A tryptophan near the start of the target chain sits among the side chains of a nanobody's binding loops, CDR1, CDR2 and CDR3. The target is a bacterial RNA polymerase sigma-70 region 4 domain-containing protein, and the nanobody (VHH) has 126 residues. Every structure and binding effect here is computed, and however plausible, none has been measured.

Target sequence: MDWEAKWQKLTPAQRLWLEVFGLQGLPDLDQRKVLSIVDSLPAREARVVRLKYGFEGTSSTLKEIGKKLIRADTGEIGVSKEIARLELKKALHRLKHPRRRKEWEEAKL

Starting binder: QVQLVESGGGSVQAGGSLRLSCAASGNTLSKYIVGWFRQAPGKEREGVAALAHGVDMTYYADSVKGRFTVSLDNAKNTVYLQMNSLKPEDTALYYCAARTVGRFDDPSDVGGYAYWGQGTQVTVSA

Predicted structure:
């Protein structure tokens, strides 16, 4: 199937699953339970994940997400695309941690 | 960690076909997004095709759609790029590359791939 067409048919939870676990299957997932896992992250990381994968509607680009994040050094709104990417990388790493394995299993339908 | 070795490049006349191979060792390619990239002299490396076999996702650049096909042979742990109806503008050094996770929204981004082969030359004469 065409990449973009398939990506658009995936749920936000399935998009996140692929980004966290890679090509380890693609289960049907309870969106509410996956969102609960996301919201257990530090608030900034949770927001990046929600925006990136479409939990709040239309998926955002990392550039768009960066414009919404607050700079740690100044308190002003807006960080670079690369800072948003680093936040996402941290979030995905935390979501893969074995301590969350039971929650991920319980989120499968 | 995965090691990638491309083969199957060569010279062909326009309208001809070639099949490139990307043999992997150290891990199974079905766990990876595998991309094919090409670089012509003086140009930037560009993505031409990608495969996430386990989730039935394929990507082709507009310039190669309908002419190129990417596939995986699990038993041989090898990804193929079948190139048909070749044109002189397809002349380039072709690389296979792999990544485990990330950037599913942009399978053609060079920066997303961590593992690369050495490249195989494709030359298409008029």
């Amino acid at each position: 199937m065409d990449w973009e067409a398939k990506w658009q048919k995936l749920t936000p939870a399935q998009r996140l699953w692929l980004e966290v676990f890679g090509l380890q299957g693609l289960p049907d997932l309870d969106q509410r339970k996956v969102l609960s896992i996301v919201d257990s992250l530090p608030a900034r990381e949770a927001r990046v994940v929600r925006l990136k994968y479409g939990f709040e509607g239309t998926s955002s680009t990392l550039k768009e997400i960066g414009k919404k994040l607050i700079r740690a050094d100044t308190g002003e709104i807006g960080v670079s695309k690369e800072i948003a990417r680093l936040e996402l990388k941290k979030a995905l790493h935390r979501l893969k941690h074995p301590r969350r394995r039971k929650e991920w299993e319980e989120a499968k339908l | 960690q995965v090691q990638l070795v491309e083969s199957g490049g060569g010279s062909v006349q326009a309208g001809g076909s070639l099949r490139l191979s990307c043999a992997a060792s150290g891990n199974t390619l079905s766990k990876y997004i595998v991309g094919w990239f090409r670089q012509a002299p003086g140009k930037e490396r560009e993505g031409v095709a990608a495969l996430a076999h386990g989730v039935d996702m394929t990507y082709y650049a507009d310039s190669v759609k309908g002419r190129f096909t990417v596939s995986l042979d699990n038993a041989k742990n090898t990804v193929y790029l079948q190139m048909n109806s070749l044109k002189p503008e397809d002349t380039a050094l072709y690389y296979c590359a792999a990544r485990t996770v990330g950037r599913f929204d942009d399978p053609s981004d060079v920066g997303g791939y961590a593992y690369w082969g050495q490249g195989t030359q494709v030359t298409v004469s008029a």

Numbering runs sequentially along each chain, without an antibody scheme. That tryptophan is the target's Trp3, part of a largely hydrophobic patch with Trp7, Leu18 and Leu23, bordered by Glu19. Each trial makes several replacements in the binder and is compared with the best design so far, initially the starting one.

## Trial 1

Could I trouble you to assess whether Val55 to Leu, Tyr59 to Met and Gly102 to Ser make a better or a worse binder?

Prediction: A far worse binder, with no reliable pose. In the starting CDR2, Val55 rests against the target's Leu23 and Leu26, and Tyr59 against Trp3. The replacements there stay hydrophobic, so shape may matter, although the change at CDR3's Gly102 could also be responsible.

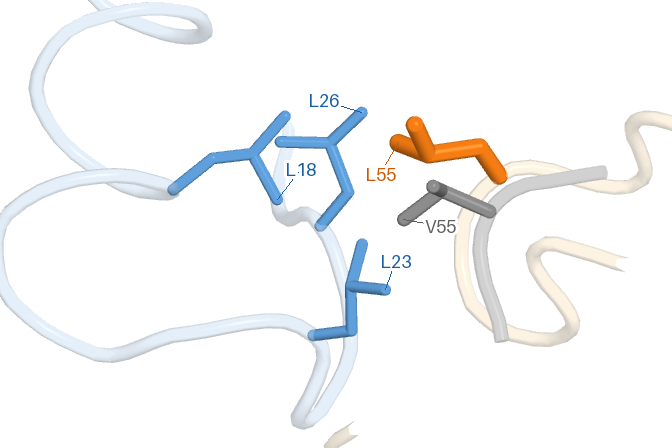
Val55 to Leu beside Leu18, Leu23 and Leu26, with the old side chain gray, the new one orange and target residues blue. In every panel, a dashed line is a polar contact in that particular model; the discussion ignores those that don't recur across predictions.

## Trial 2

How would Met57 to Phe, Val101 to Gly, Arg103 to Asp and Pro107 to Val change engagement with the target?

Prediction: They weaken it greatly, leaving the placement uncertain. The original Met57 lies against the target's Trp3, Lys6 and Trp7, where a rigid ring may fit less easily. Removing proline and adding glycine could also loosen CDR3.

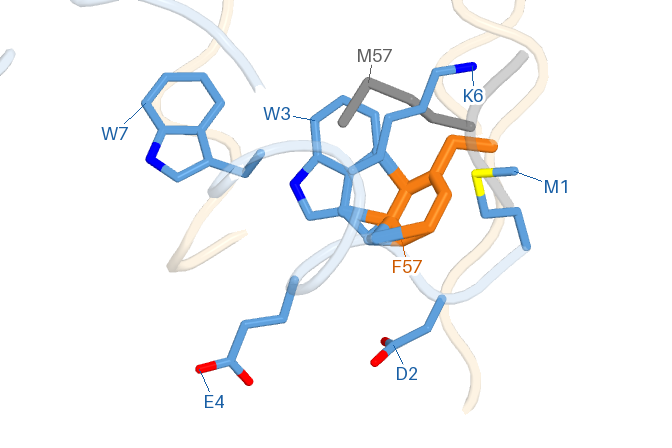
Met57 to Phe near the target's Trp3, Lys6 and Trp7.

## Trial 3

What is the expected affinity change for Tyr32 to Pro, Asp56 to Asn and Phe104 to Leu?

Prediction: A large decrease, without a trustworthy pose. The starting Phe104 contacts the target's Trp3, Trp7, Leu18, Glu19 and Leu23, a surface leucine may cover less fully. Proline could also distort CDR1, and Asn56 alters a side chain that hydrogen-bonds to the target's Met1 backbone.

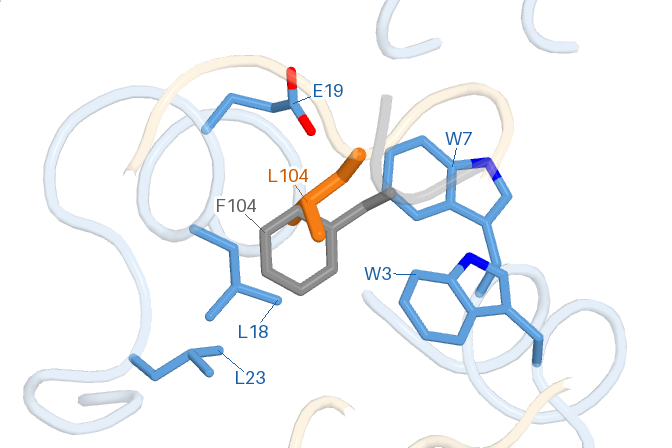
Phe104 to Leu among the target's Trp3, Trp7, Leu18, Glu19 and Leu23.

## Trial 4

Do Tyr59 to His, Phe104 to Ser and Asp105 to Tyr make a better or a worse binder?

Prediction: A much worse one, which cannot be placed with confidence. Small, polar serine is an unlikely substitute for a ring in the hydrophobic patch, and tyrosine cannot reproduce Asp105's salt bridge with the target's Lys52.

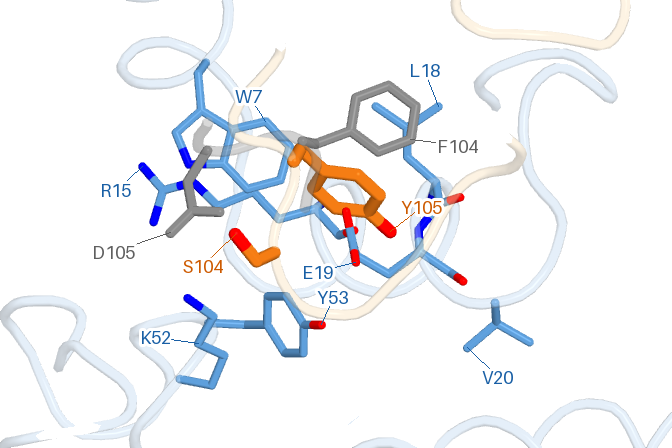
Phe104 to Ser and Asp105 to Tyr, laid onto the earlier pose, near the target's Trp7, Glu19 and Lys52.

## Trial 5

How would Ala52 to Trp, Met57 to Trp, Gly102 to Arg and Phe104 to Tyr change engagement?

Prediction: They weaken it sharply, and no dependable pose emerges. Every replacement adds bulk. Crowding is plausible, particularly where little Ala52 already meets the target's Trp3 and Leu23.

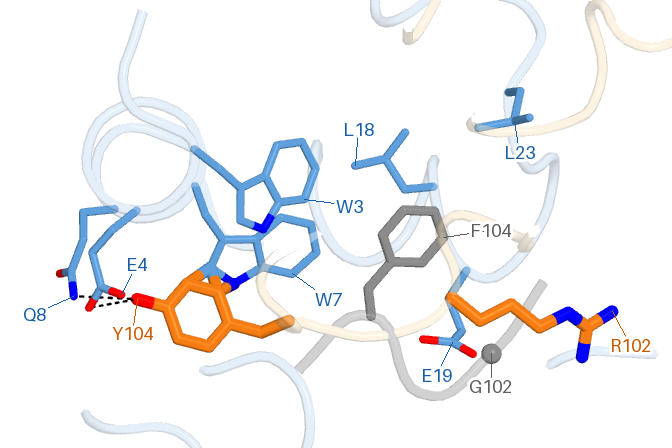
Phe104 to Tyr and Gly102 to Arg near the target's Trp3, Trp7 and Glu19.

## Trial 6

What affinity change is expected from Asp56 to Tyr, Met57 to Gly, Gly102 to Asn and Phe104 to Val?

Prediction: A steep decrease, with the binder's position unresolved. Gly57 and Val104 shrink side chains that contact both Trp3 and Trp7 of the target, probably leaving those rings less covered.

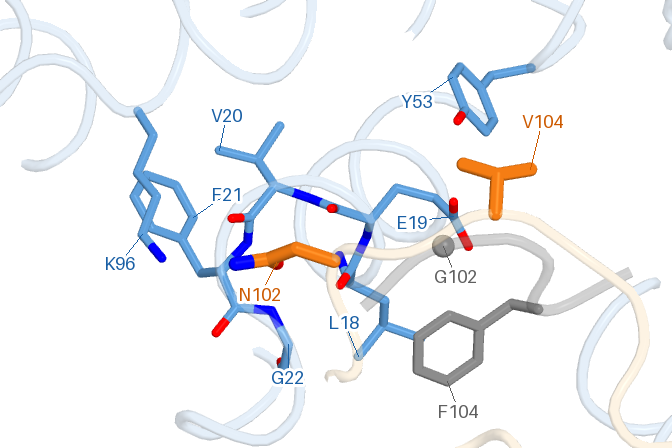
Phe104 to Val and Gly102 to Asn, laid onto the earlier pose, near the target's Leu18, Glu19 and Val20.

## Trial 7

Is the binder better or worse with Lys31 to Glu, Ile33 to Met and Val101 to Asn?

Prediction: Worse. Met33 keeps isoleucine's contact with the target's Trp3, while positions 31 and 101 remain peripheral. The binder's Asp105 gains contact with Trp7, but Ala52 loses Leu23. These modest shifts do not clearly explain the decline.

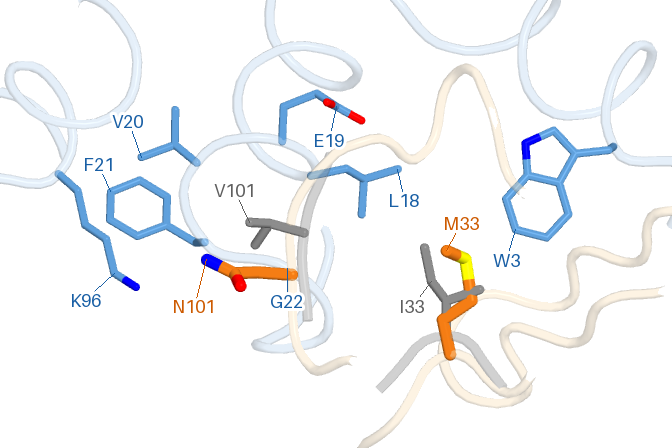
Val101 to Asn and Ile33 to Met near the target's Trp3, Val20, Gly22 and Lys96.

## Trial 8

How would Lys31 to Met, Arg103 to Ile and Phe104 to Val affect engagement?

Prediction: They weaken it. Val104 still meets the target's Trp7, Leu18 and Glu19 but loses Trp3 and Leu23, and the binder's Met57 slips off Trp7. Ile103 removes a like-charge pairing with the target's Arg85, along with the packing there. Met31's new contact with Gln24 apparently cannot compensate.

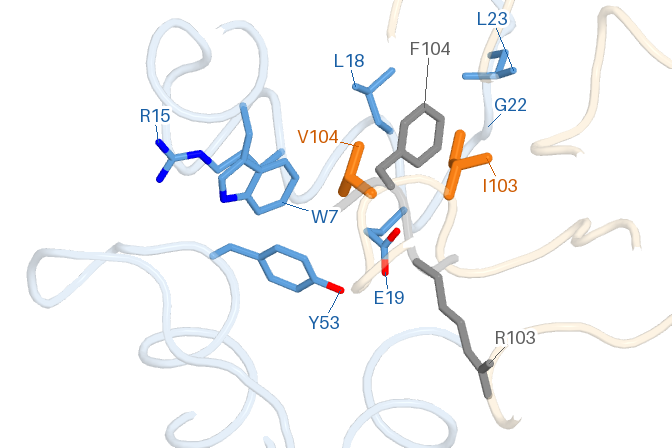
Phe104 to Val and Arg103 to Ile near the target's Trp7, Leu18 and Glu19.

## Trial 9

What is the expected affinity change for Leu51 to Pro, Ala52 to Glu and Asp56 to Thr?

Prediction: A large decrease, with no convincing pose. Glu52 puts a charge where alanine meets the target's hydrophobic Trp3 and Leu23. Proline next door may also disturb CDR2, whose backbone pairs with the start of the target chain.

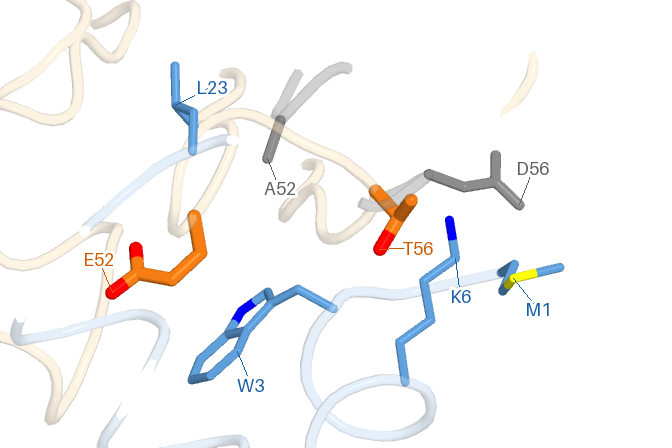
Asp56 to Thr and Ala52 to Glu near the target's Met1, Trp3 and Leu23.

## Trial 10

Would Lys31 to Tyr, Ala52 to Leu, Arg103 to Trp and Pro107 to Met give a better or a worse binder?

Prediction: A far worse binder, whose pose is uncertain. Ala52 and Pro107 both sit against the target's Trp3, and longer side chains may not fit there, however hydrophobic they are.

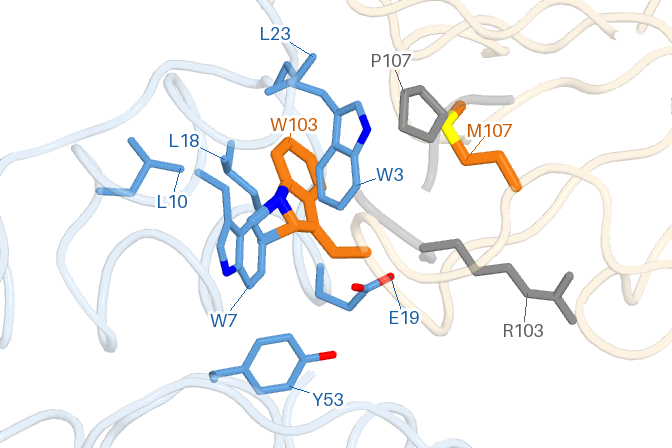
Arg103 to Trp and Pro107 to Met near the target's Trp3, Trp7 and Glu19.

## Trial 11

How would Ser30 to Arg, Asp56 to Lys, Thr100 to Glu and Val101 to Ile change engagement?

Prediction: They weaken it severely, and the binder finds no reliable placement. The original residues at 30, 100 and 101 only graze the target. Suspicion therefore falls on losing Asp56's side-chain hydrogen bond to the target's Met1, though nothing isolates that change.

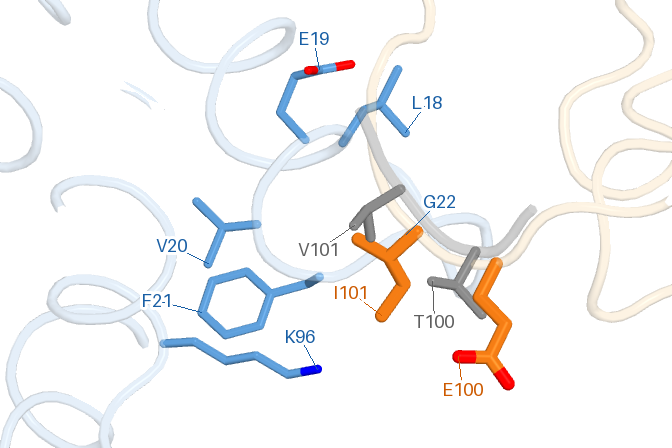
Val101 to Ile and Thr100 to Glu near the target's Glu19, Val20 and Gly22.

## Trial 12

What affinity change is expected with Ile33 to Val, Asp56 to Glu and Asp105 to Thr?

Prediction: A large decrease. Val33 still meets the target's Trp3. Glu56 keeps the backbone pairing with Met1 but loses the side-chain hydrogen bond, suggesting that length matters even with charge preserved. Thr105 trades the Lys52 salt bridge for contact with Trp7.

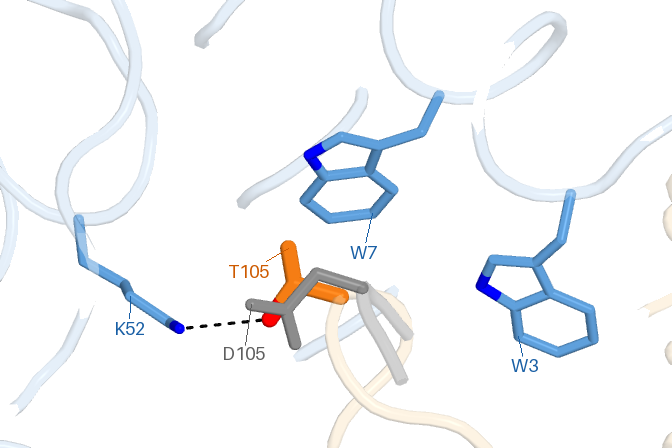
Asp105 to Thr near the target's Trp3, Trp7 and Lys52.

## Trial 13

Do Thr58 to Ser, Asp105 to Tyr and Pro107 to Met leave the binder better or worse?

Prediction: Much worse, with no credible pose. Thr58 hydrogen-bonds to the target's backbone at Met1 and Trp3. Serine could in principle do the same, so the cause may lie in the bulkier CDR3 replacements.

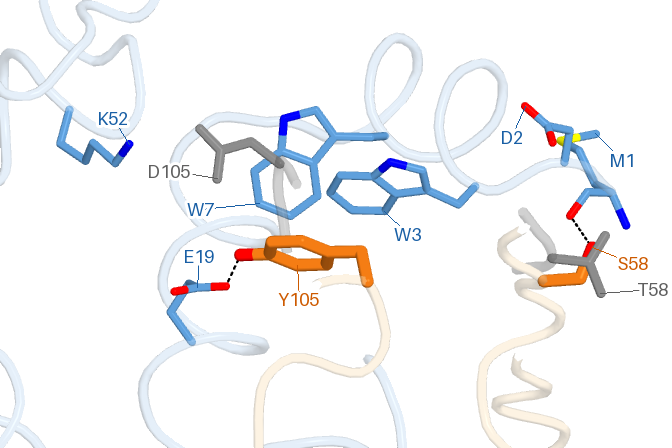
Thr58 to Ser and Asp105 to Tyr near the target's Met1, Trp3 and Lys52.

## Trial 14

How would Lys31 to Arg, Phe104 to Met and Pro107 to Val alter engagement?

Prediction: They weaken it greatly. Met104 retains the target's Trp3 and Trp7 but loses Leu18, Glu19 and Leu23, leaving part of the patch apparently unfilled. Val107 stays against Trp3 and Arg31 remains marginal, while the binder's Asp56 loses its side-chain bond to Met1.

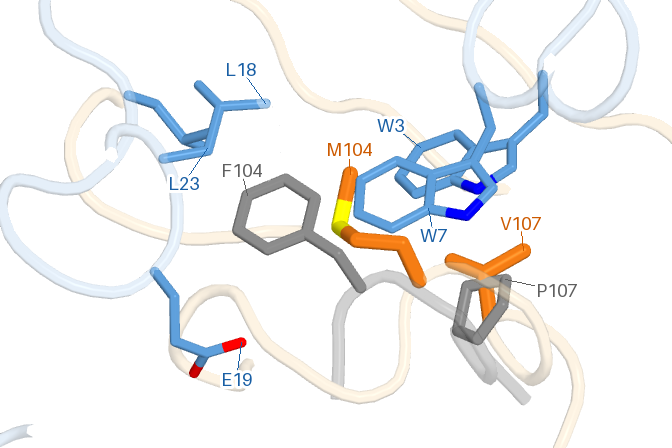
Phe104 to Met and Pro107 to Val near the target's Trp3, Trp7 and Leu18.

## Trial 15

What is the expected affinity change for Ser30 to Asn, Tyr32 to His, Val55 to Thr and Asp56 to Glu?

Prediction: A steep decrease. The CDR1 positions only brush the target's Leu23, before and after. Thr55 is valine's size but more polar, and loses close packing with Leu23 and Leu26. Glu56 again lacks the side-chain bond to Met1, so both CDR2 replacements may contribute.

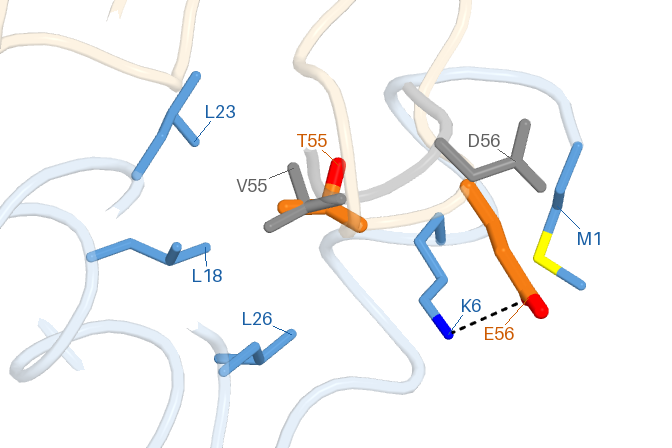
Val55 to Thr and Asp56 to Glu near the target's Met1, Leu23 and Leu26.

## Trial 16

Do Ser30 to Lys, Val101 to Trp, Arg103 to Met and Phe104 to Met make a better or a worse binder?

Prediction: A better binder, which becomes the best design so far. Where valine hardly reached the target, Trp101 contacts Trp3, Trp7, Leu18, Glu19 and Leu23 and hydrogen-bonds to Glu19. It takes over Phe104's role, which may explain why Met104 is now tolerated, keeping Trp3 contact and a backbone bond to Glu19.

Met103 removes the positive charge beside the target's Arg85 and lies along Arg85, Leu88, Lys89 and Leu92. Lys30 stays peripheral, and the binder's Ala52 loses Leu23. All four replacements carry forward, with none individually proven.

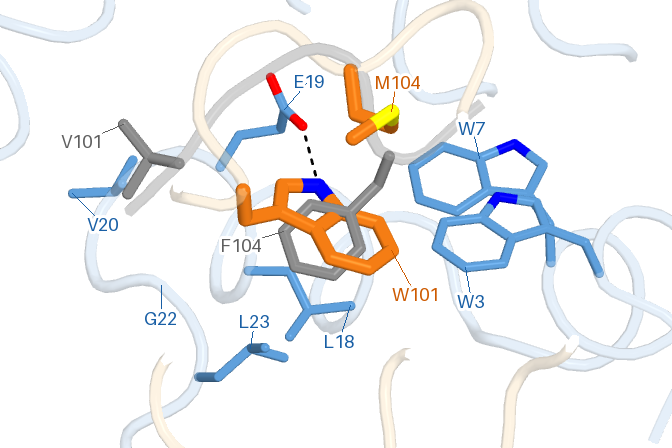
Phe104 to Met and Val101 to Trp among the target's Trp3, Trp7, Leu18, Glu19 and Leu23.

## Trial 17

How would Leu51 to Val, Tyr59 to Trp and Asp105 to Thr change engagement?

Prediction: They strengthen it, and all three join the best design so far. Trp59 keeps an aromatic ring against the target's Trp3, which Val51, like leucine, only skims. Thr105 gives up the Lys52 salt bridge, but Met104 moves from Trp3 to Lys52 and Leu62. Trp101 adds contact with Gly22, while Met103 loses its backbone bond to Glu19.

Thr105 also appears in the unfavorable trial 12, so its effect may depend on the surrounding replacements.

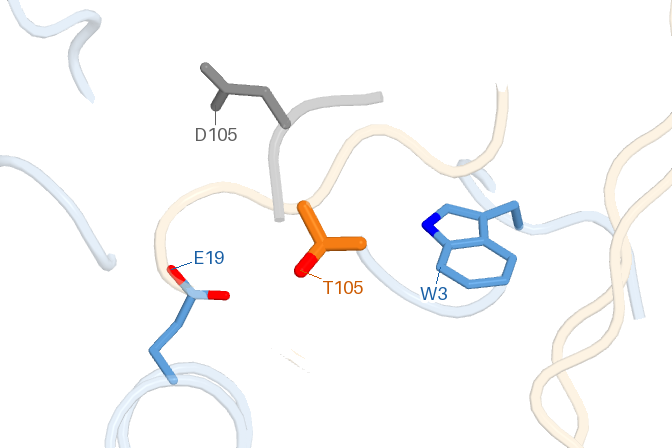
Asp105 to Thr near the target's Trp3 and Glu19, with the old binder laid onto the new pose.

## Trial 18

What affinity change is expected from Tyr32 to Phe, Trp101 to Pro, Met103 to Asp and Met104 to Phe?

Prediction: A large decrease. Pro101 retains only the target's Gly22 and Leu23, and Asp103 abandons the Arg85 to Leu92 surface for a Lys52 salt bridge and a backbone bond to Glu19. Phe104 returns to the hydrophobic patch, Thr105 gains Trp7 and Lys52, Val55 loses Leu26, and Phe32 stays marginal. The gains apparently cannot offset the lost packing.

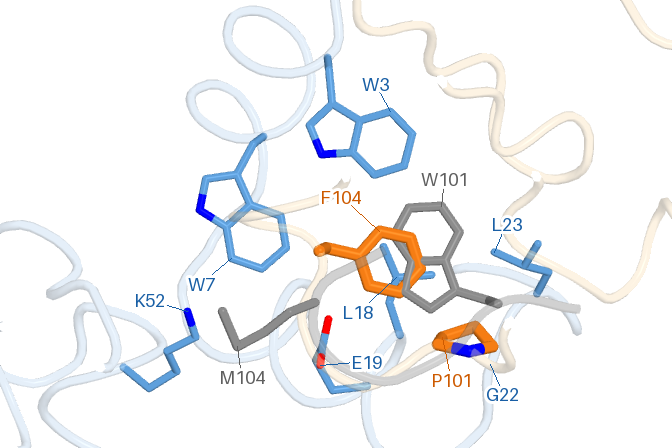
Trp101 to Pro and Met104 to Phe near the target's Trp3, Trp7, Glu19 and Leu23.

## Trial 19

Is the binder better or worse with Ala52 to Gly, Val55 to Ala and Pro107 to Ser?

Prediction: Far worse, with no dependable pose. In the best design so far, Ala52 meets the target's Trp3 and Leu23, Val55 meets Leu18, Leu23 and Leu26, and Pro107 meets Trp3. Each replacement trims nonpolar surface, probably loosening the fit.

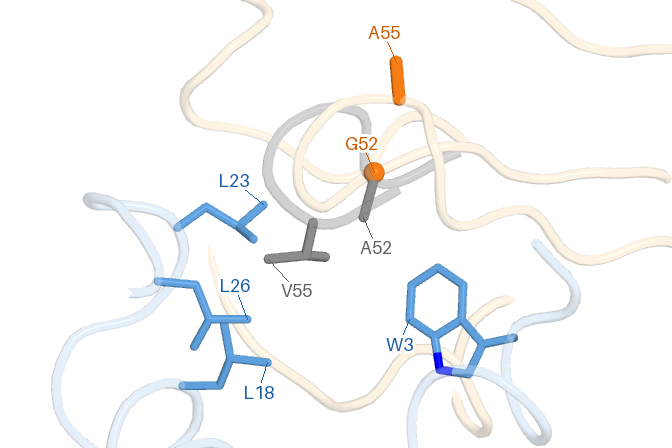
Val55 to Ala and Ala52 to Gly, laid onto the earlier pose, near the target's Trp3, Leu23 and Leu26.

## What the target wants

The best design overall comes from trial 17. It has a confidently modelled interface and is predicted to bind better than the starting nanobody, carrying Lys30, Val51, Trp59, Trp101, Met103, Met104 and Thr105.

Final binder: QVQLVESGGGSVQAGGSLRLSCAASGNTLKKYIVGWFRQAPGKEREGVAAVAHGVDMTWYADSVKGRFTVSLDNAKNTVYLQMNSLKPEDTALYYCAARTWGMMTDPSDVGGYAYWGQGTQVTVSA

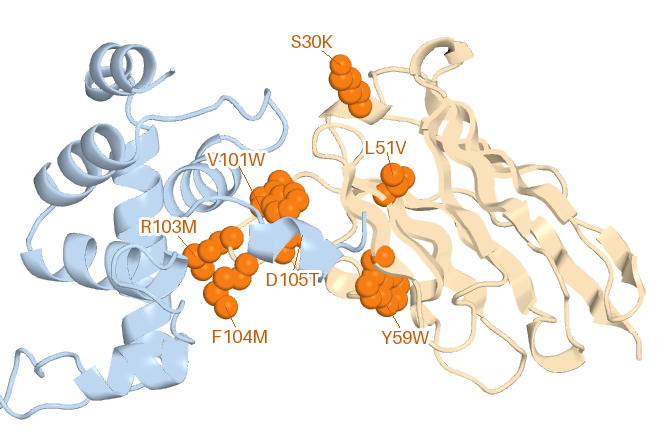
The final complex, with the target pale blue, the binder pale orange and side chains that differ from the start as orange spheres.

The predictions favor a large aromatic side chain from CDR3 in the patch formed by the target's Trp3, Trp7, Leu18, Glu19 and Leu23. Phe104 supplies it initially, and Trp101 does so in the best design, adding a side-chain hydrogen bond to Glu19. Flexible, uncharged methionines suit position 103, along the target's Arg85 to Leu92, and, with Trp101 present, position 104, beside Lys52 and Leu62. The salt bridge from the binder's position 105 appears dispensable in that setting.

Around the target's Trp3, the predictions favor keeping the binder's Ile33, small Ala52, flexible Met57, an aromatic residue at 59 and Pro107, with Val55 against the neighboring leucines. Asp56 and Thr58 hold the start of the target chain through hydrogen bonds.

They disfavor shrinking the CDR3 aromatic without supplying another, and every variant that replaces the binder's Ala52, Val55, Asp56, Met57 or Pro107 fares far worse. Since replacements always come in groups, these preferences are inferences about individual positions.